# A nanobody against a bacterial DUF4364 protein: interface review

The nanobody covered a helical face of a bacterial DUF4364 domain-containing protein, along with the loop that runs toward the target's C-terminus. The helices presented aliphatic and aromatic side chains among polar and charged ones, and the loop mixed acidic residues with hydrophobic ones. All structures were computed, and each mutation's effect was inferred from the predicted interface rather than measured.

Target sequence: MEHDGDNVVLCGANSYEQKFYFNQQFSSLPESIKQELKVMCVLYTEDVGGILTLEYTEDGTLEFKVTAEENDYLFDEIGSVLKIKQYRSEKRELLENMEMYYRVFCLGEELDNGAVDK

Starting nanobody: EVQLVESGGGLVQPGGSLRLSCAASGFNTSYALLSWVRQAPGKGLEWVATILTLVGKTDYVDSVKGRFTISRDNAKKSLYLQMNSLRAEDTAVYYCAKGDAITREIDSRGQGTLVTVSS

Backbone model:
């Protein structure tokens, strides 16, 4: 599973091994949140194939990274793009709040920088 | 559509207590940046307290630390502010506000509830 060297992997699923990975750095997240992430990743790879990872960039943006084995003609490249768009729409609040969580807990931002004038 | 409705304001003597409530709808309160802000007469908005509901992390402006407590009840879709040891400078209209998780700007707030601290 490839990822940007500066990114922090949150979680991922690998359809070739039928496995889900969750980064233990984030083990303190509520179990309901960890379960929701697991369902998202596993359902993606069941529908599309390949390998999906969710990764934080240096500035705290949560990215979907997708890879497929070179000879995987069963990987649905068009379905991958559509499914990621679907997730960004349907899970928008979860994903945006996962970014806020990371910026506050890992990048050291103060919690209420946006409520009033800074 | 996001709706936030504050209640619980009133007149209270210095040193007294008051509990504000905010009924929230139109968004998932479990995944939200929720705040109390206030505006004293003739002043701008002042941030009071925030909760990141995903994990329950809270923060407060220094002037209210130890006196005010922000909390939520996700099942009731409600946000609360317990205010103890009230002072005259706490007199303000208090607003329940939802922040944008990306920009952190307030994107919705209620009409406010007036708290007057006077002897």
């Amino acid at each position: 599973m490839e990822h940007d060297g500066d990114n922090v992997v949150l979680c991922g699923a690998n359809s070739y091994e039928q496995k889900f990975y969750f980064n233990q750095q984030f083990s303190s997240l509520p179990e309901s949140i960890k379960q929701e992430l697991k369902v998202m990743c596993v359902l993606y790879t069941e529908d599309v194939g390949g390998i999906l990872t969710l990764e934080y960039t240096e500035d705290g943006t949560l990215e979907f990274k997708v890879t497929a084995e070179e000879n995987d003609y069963l990987f649905d490249e068009i379905g991958s793009v559509l499914k990621i768009k679907q997730y960004r729409s349907e899970k928008r609040e979860l994903l945006e709040n996962m970014e806020m969580y990371y910026r506050v807990f890992c990048l050291g931002e103060e919690l209420d920088n946006g409520a009033v004038d800074k | 559509e996001v709706q936030l409705v504050e209640s619980g304001g009133g007149l209270v003597q210095p040193g007294g207590s008051l509990r504000l409530s905010c009924a929230a709808s139109g968004f998932n309160t479990s995944y939200a940046l929720l705040s109390w802000v206030r505006q004293a007469p003739g002043k701008g908005l002042e941030w009071v307290a925030t909760i990141l509901t995903l994990v329950g992390k809270t923060d407060y402006v220094d002037s209210v630390k130890g006196r005010f407590t922000i909390s939520r009840d996700n099942a009731k879709k409600s946000l609360y502010l317990q205010m103890n040891s009230l002072r005259a400078e706490d007199t303000a209209v208090y607003y329940c506000a939802k922040g944008d998780a990306i920009t952190r700007e307030i994107d919705s707030r209620g009409q406010g509830t007036l708290v007057t601290v006077s002897s």

Numbering runs sequentially along each chain and follows no antibody scheme. Every mutation was made in the binder, and each step was compared with the current lead, the best design up to that point.

## CDR2, CDR3 and the edge of CDR1

Step 1. Given L52→P, the model expected diminished binding. In CDR2, L52 had rested against target M100, Y101 and L111, bridging helix and loop, and the proline variant could not be placed reliably. Proline probably removed useful hydrophobic bulk and may also have distorted the backbone.

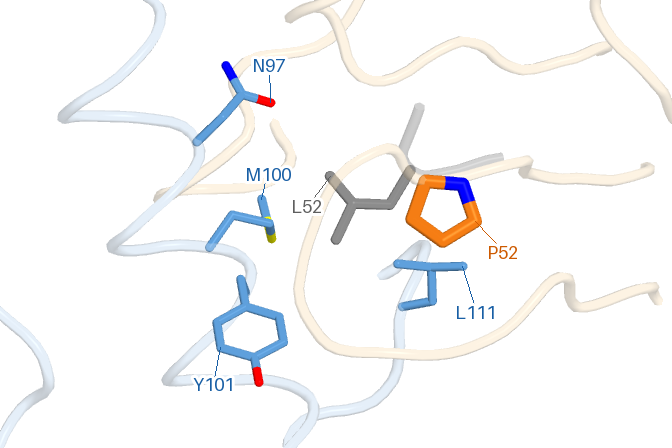
L52→P laid onto the earlier pose, with the old side chain in gray, the new one in orange, and target N97, M100, Y101 and L111 in blue. These views use one predicted model apiece and draw its polar contacts as dashes; only those that persist from model to model count as bonds in the text.

Step 2. With A101→P in place, the binder was predicted to hold the target more loosely. In CDR3, A101 had touched target E96 and made a backbone hydrogen bond to target R103. No dependable pose emerged, so the contacts did not reveal what went against proline in this sequence.

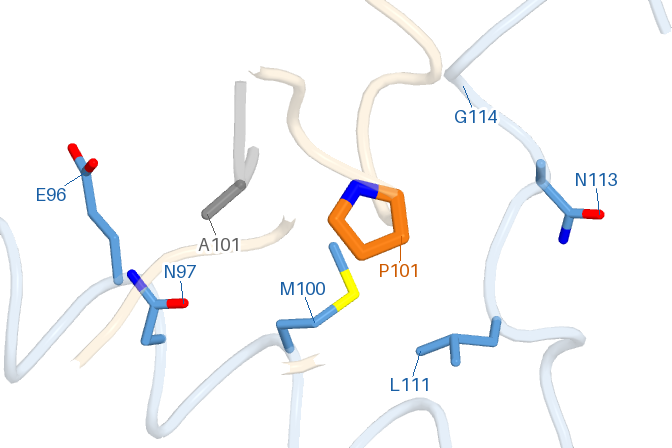
A101→P laid onto the earlier pose, near target E96, N97, M100 and L111.

Step 3. The S35→R variant was a keeper, predicted to bind better, and became the current lead. At the edge of CDR1, S35 had made no lasting contact, whereas arginine just reached target D112 and A115. A positive charge near the acidic loop plausibly helped, even though binder D59 lost its contact with target L111.

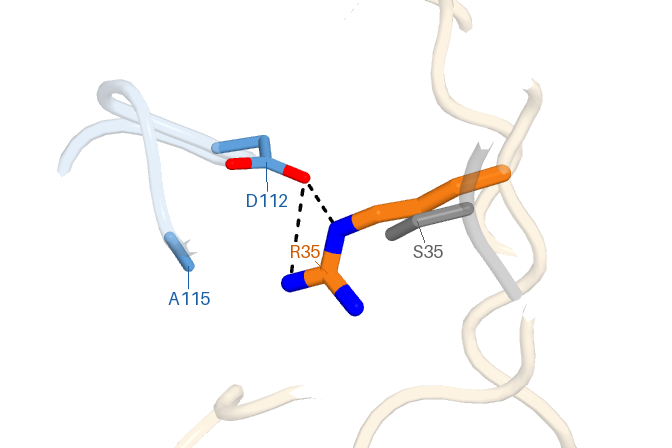
S35→R beside target D112 and A115.

Step 4. Once T50→K was in the sequence, predicted affinity was far lower. The compact T50 of CDR2 had sat against target L111, and the lysine variant found no convincing binding position. A long, charged side chain may have been too much for that space.

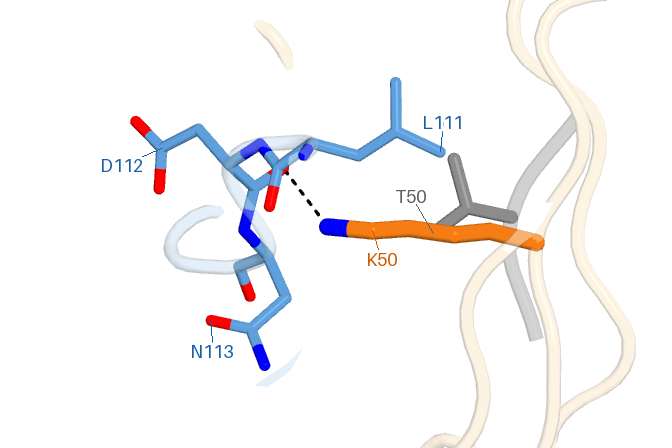
T50→K with target L111, D112 and N113.

Step 5. Given A101→P, now alongside R35, the model expected improved binding, and the mutation was carried forward. Position 101 gave up its backbone hydrogen bond to target R103, but the ring lay against target N97 and M100 as well as E96. Binder W47 gained contact with target G114, and binder D59 replaced K57 against target L111. Broader packing and a stiffer CDR3 could account for the gain. The same mutation had lost in step 2, so its value seemed to depend on R35, for reasons the contacts left unclear.

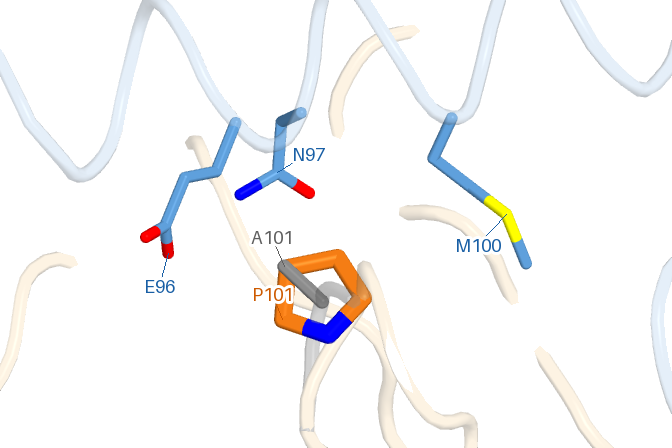
A101→P with target E96, N97 and M100.

## CDR1 and CDR3 along the helical face

Step 6. With Y31→D, the binder was predicted to hold the target far more loosely. In CDR1, Y31 had nestled among target I33, E93, L94 and N97, hydrogen bonding to target E36 and, through the backbone, to N97. The variant had no reliable pose. Aspartate removed the aromatic ring and probably brought an unwelcome negative charge close to target E36 and E93.

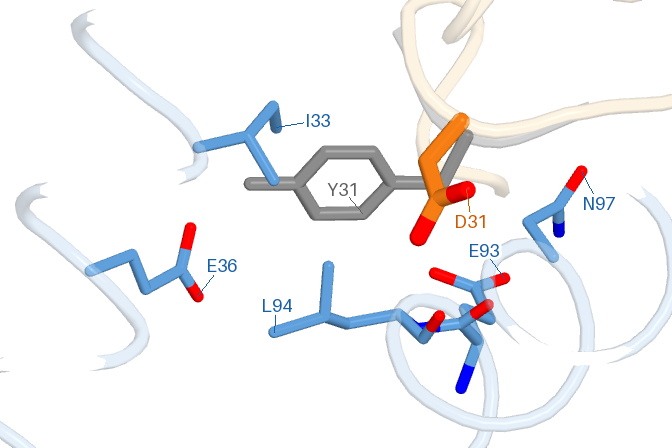
Y31→D laid onto the earlier pose, among target I33, E36, E93, L94 and N97.

Step 7. The R104→G variant was dropped, with much worse predicted binding. In CDR3, R104 had leaned on target M100, formed a salt bridge with target E109 and hydrogen bonded to the target backbone at E110 and L111. Those interactions apparently outweighed the nearby positive charge of target R103. Glycine offered no side chain to replace them, and the complex became uncertain.

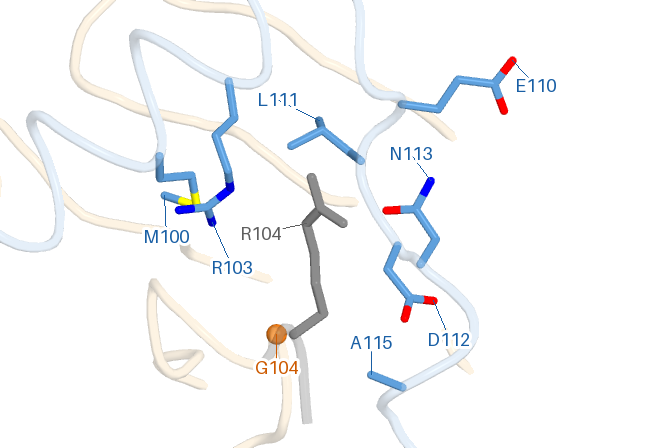
R104→G near target M100, R103, E110 and L111.

Step 8. Once I102→G was in the sequence, computed affinity was lower. I102 had covered target E96 and E99 and made a backbone hydrogen bond to target R103, while glycine only grazed E96. Binder L54 and K57 picked up contacts, but Y31 and A32 lost their hydrogen bonds to target E36 and N97, respectively. A more flexible CDR3 may have let the whole binder shift.

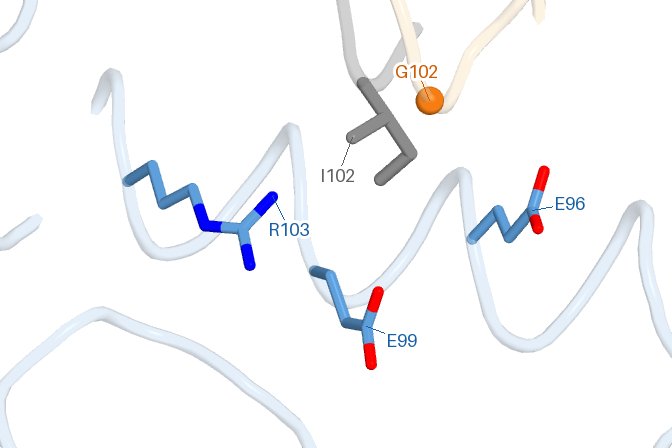
I102→G with target E96, E99 and R103.

Step 9. Given A32→K and P101→I together, the model expected weaker binding. K32 formed a salt bridge with target E93 in place of alanine's backbone hydrogen bond to target N97, and I101 met the same residues as proline. Elsewhere, binder L33, L52 and L54 lost contact with target M100, Y101 and M98, respectively. The salt bridge seemingly did not repay the lost hydrophobic packing, though neither mutation could be blamed alone.

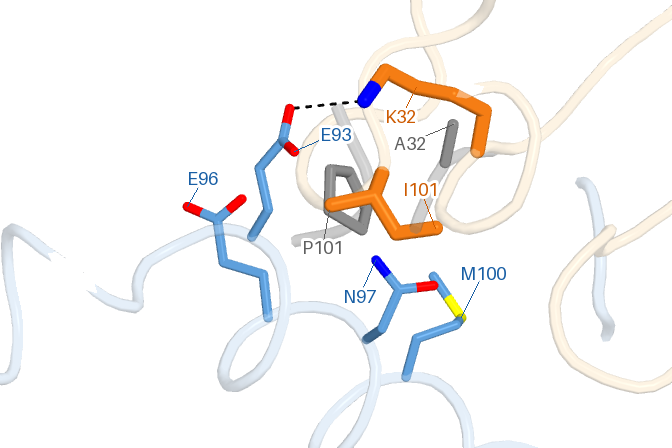
A32→K and P101→I with target E93, E96, N97 and M100.

## CDR2 and CDR1 around the hydrophobic patch

Step 10. With L54→A, the modelled hold on the target was far looser. L54 of CDR2 had fitted against target I33, N97, M98 and Y101, and the alanine variant did not settle into a trustworthy pose. A methyl group was probably too short to fill this largely hydrophobic site.

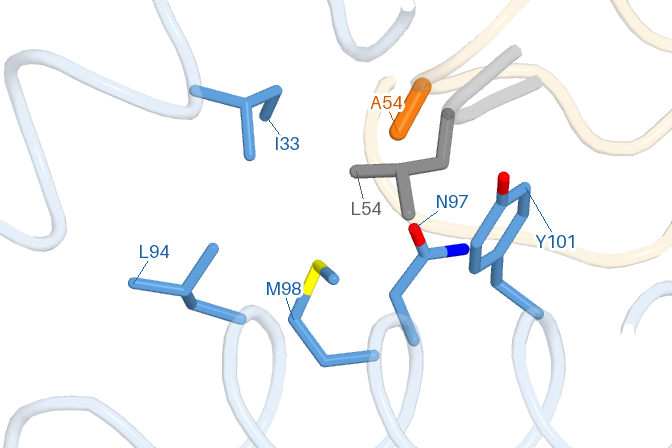
L54→A among target I33, L94, N97, M98 and Y101.

Step 11. The L52→Q variant was predicted to bind much worse and was set aside. Leucine's contacts with target M100, Y101 and L111 gave way to an uncertain placement. Glutamine is close to leucine in size but ends in a polar amide, so this result and step 1 together suggested a need for both reach and hydrophobicity.

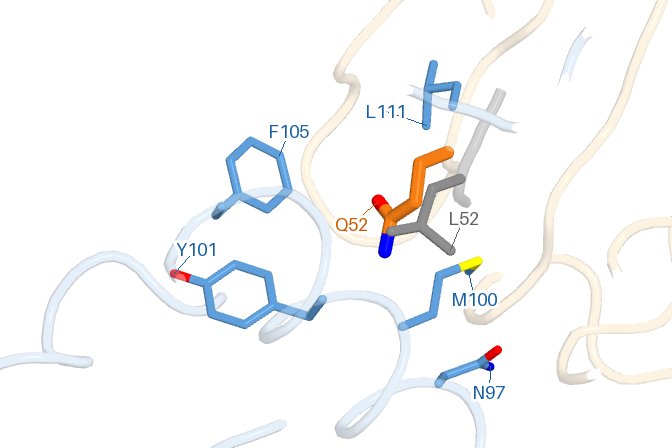
L52→Q near target M100, Y101, F105 and L111.

Step 12. Once L54→F and E105→G were in the sequence, expected affinity was lower. F54 kept leucine's partners, while G105 in CDR3 lost glutamate's contact with target K118. Binder K57 regained target L111, but Y31, L52 and P101 parted from target E93, Y101 and N97, respectively. The larger ring may have displaced its neighbours, or glycine may have loosened CDR3; the paired change could not distinguish the two.

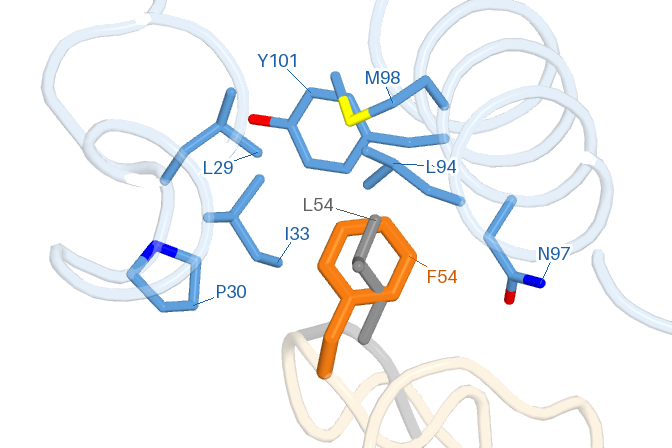
L54→F with target L29, P30, I33, N97, M98 and Y101.

Step 13. Given Y31→E, the model expected greatly diminished binding. Tyrosine's packing across the helices and its hydrogen bond to target E36 were replaced by no credible arrangement. Glutamate's extra length over aspartate brought no rescue, consistent with a site that suits an aromatic ring and disfavors negative charge.

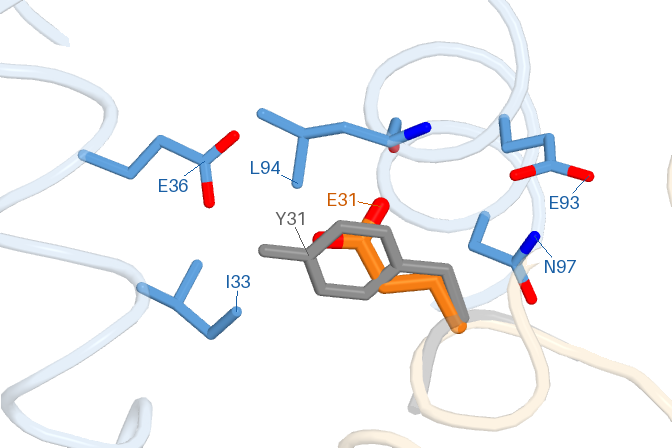
Y31→E laid onto the earlier pose, among target I33, E36, E93, L94 and N97.

## The target's C-terminal loop

Step 14. With D59→L in CDR2, the binder was predicted to hold on more loosely. Both side chains touched target L111, so leucine added no new partner. Binder L54 and E105 gained contacts, but hydrogen bonds from binder A32 to target N97 and from binder T50 to target D112 disappeared, as did W47's contact with target G114. These indirect losses may have outweighed any benefit from pairing two leucines.

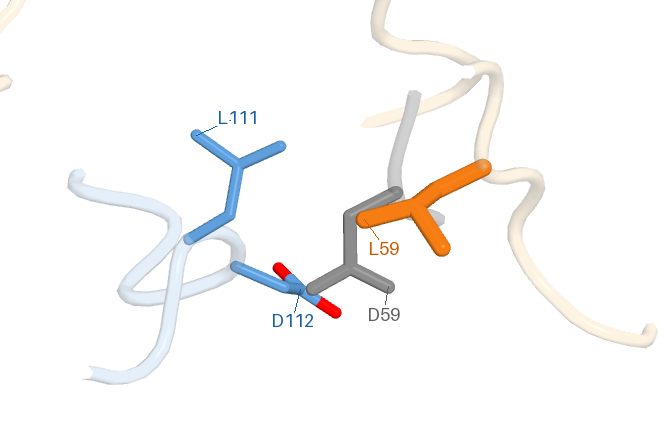
D59→L beside target L111 and D112.

Step 15. The variant with I106→Q and D107→E was a keeper, with better predicted binding, and both CDR3 mutations entered the current lead. I106 had rested on target V116, whereas Q106 only brushed target K118. Position 107 had no stable contact before or after, and binder K57 recovered its contact with target L111. These modest changes did not clearly explain the gain.

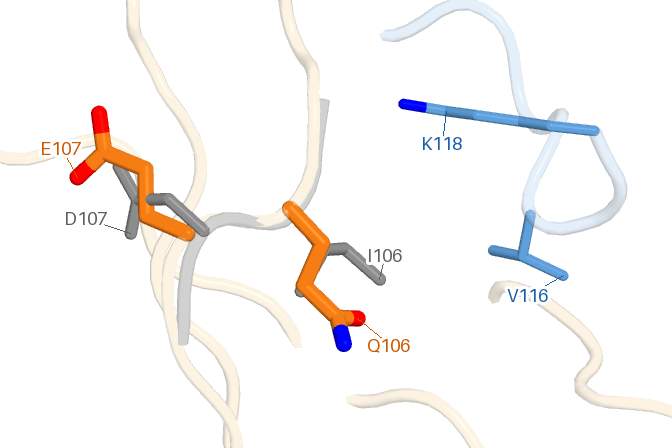
I106→Q and D107→E with target V116 and K118.

Step 16. Once T50→R and K57→L were in the sequence, predicted affinity fell sharply. T50 had fitted against target L111 and D112, hydrogen bonding to the latter, and K57 had lain along target F105 and L111. The variant could not be positioned with confidence. Crowding by a long cation at position 50 would agree with step 4, but K57→L may also have contributed.

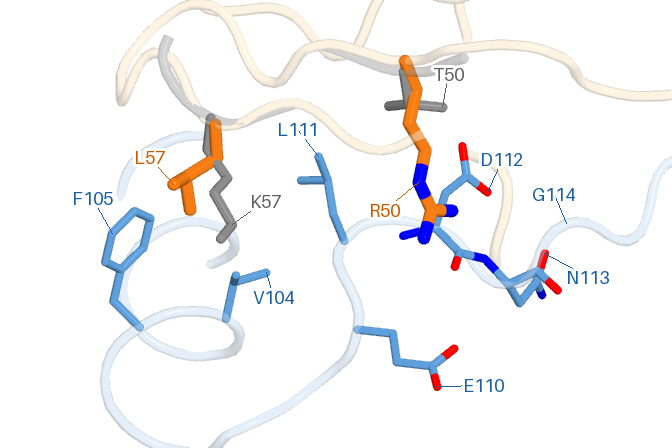
T50→R and K57→L laid onto the earlier pose, near target V104, F105, L111 and D112.

Step 17. Given Q106→I, the model expected essentially unaltered binding, so Q106 stayed. The restored isoleucine skimmed target D117 instead of K118, while binder R35 and W47 gained hydrogen bonds to the target's A115 backbone and D112, respectively. Since reverting position 106 made little difference, D107→E was the likelier source of the gain in step 15, perhaps through an indirect effect on CDR3.

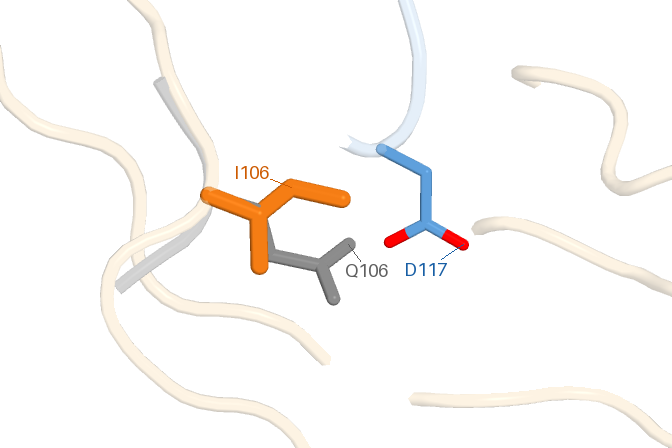
Q106→I beside target D117.

Step 18. With R104→G in the updated lead, the binder was again predicted to hold the target far more loosely. Removing arginine took away the salt bridge to target E109, the packing against target M100 and the hydrogen bonds to the loop backbone, and left no well-defined pose. The changes at binder positions 106 and 107 had evidently not eased this dependence.

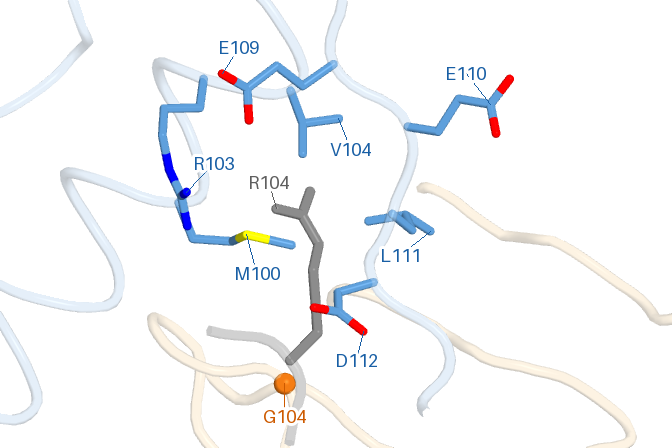
R104→G with target M100, R103, E109, E110 and L111.

Step 19. The T58→M variant brought no real gain or loss in predicted binding, and T58 was retained. Both residues at this CDR2 position made only glancing contact with target L111, suggesting that the side chain lay outside the main interface.

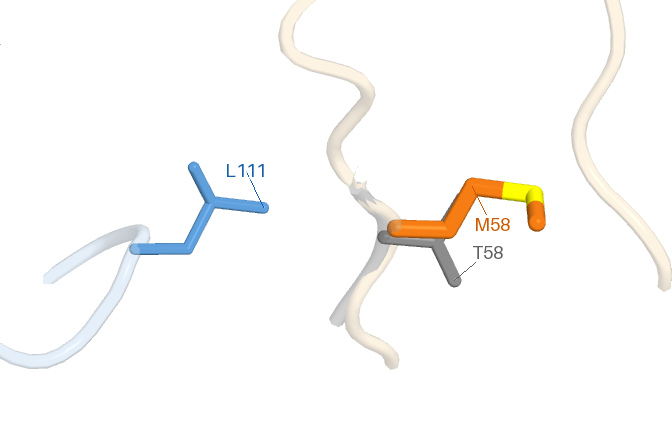
T58→M beside target L111.

## The interface as a whole

The best design was the lead from step 15, carrying S35→R, A101→P, I106→Q and D107→E. Its predicted binding was far better than that of the starting nanobody, and its interface was modelled with moderate confidence.

Final nanobody: EVQLVESGGGLVQPGGSLRLSCAASGFNTSYALLRWVRQAPGKGLEWVATILTLVGKTDYVDSVKGRFTISRDNAKKSLYLQMNSLRAEDTAVYYCAKGDPITREQESRGQGTLVTVSS

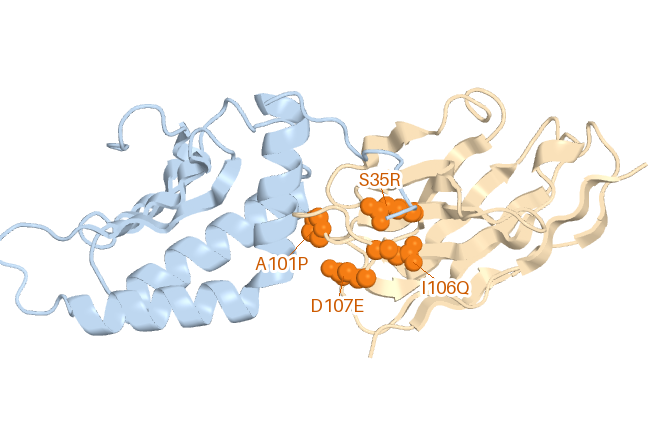
The final complex, with the target in pale blue, the binder in pale orange and the side chains that differ from the start as orange spheres.

On the helical face, the predictions favored an aromatic, hydrogen-bonding tyrosine at binder position 31, set against target I33, E36 and L94. They also favored leucines at binder positions 52 and 54 to cover the patch around target M98, M100 and Y101. In CDR3 they preferred the bulk of I102 and, with R35 present, a proline at 101.

Toward the target's loop, the predictions favored binder R104 reaching target E109 and the adjacent backbone, a small polar threonine at 50, and R35, which formed a salt bridge with target D112 in the final model. Binder E107 appeared useful despite making no steady contact, while positions 58 and 106 tolerated the alternatives tried.

The predictions argued against acidic residues at binder position 31, long cations at 50, proline or a polar amide at 52, a shortened side chain at 54, leucine at 59, and glycine at 102 or 104.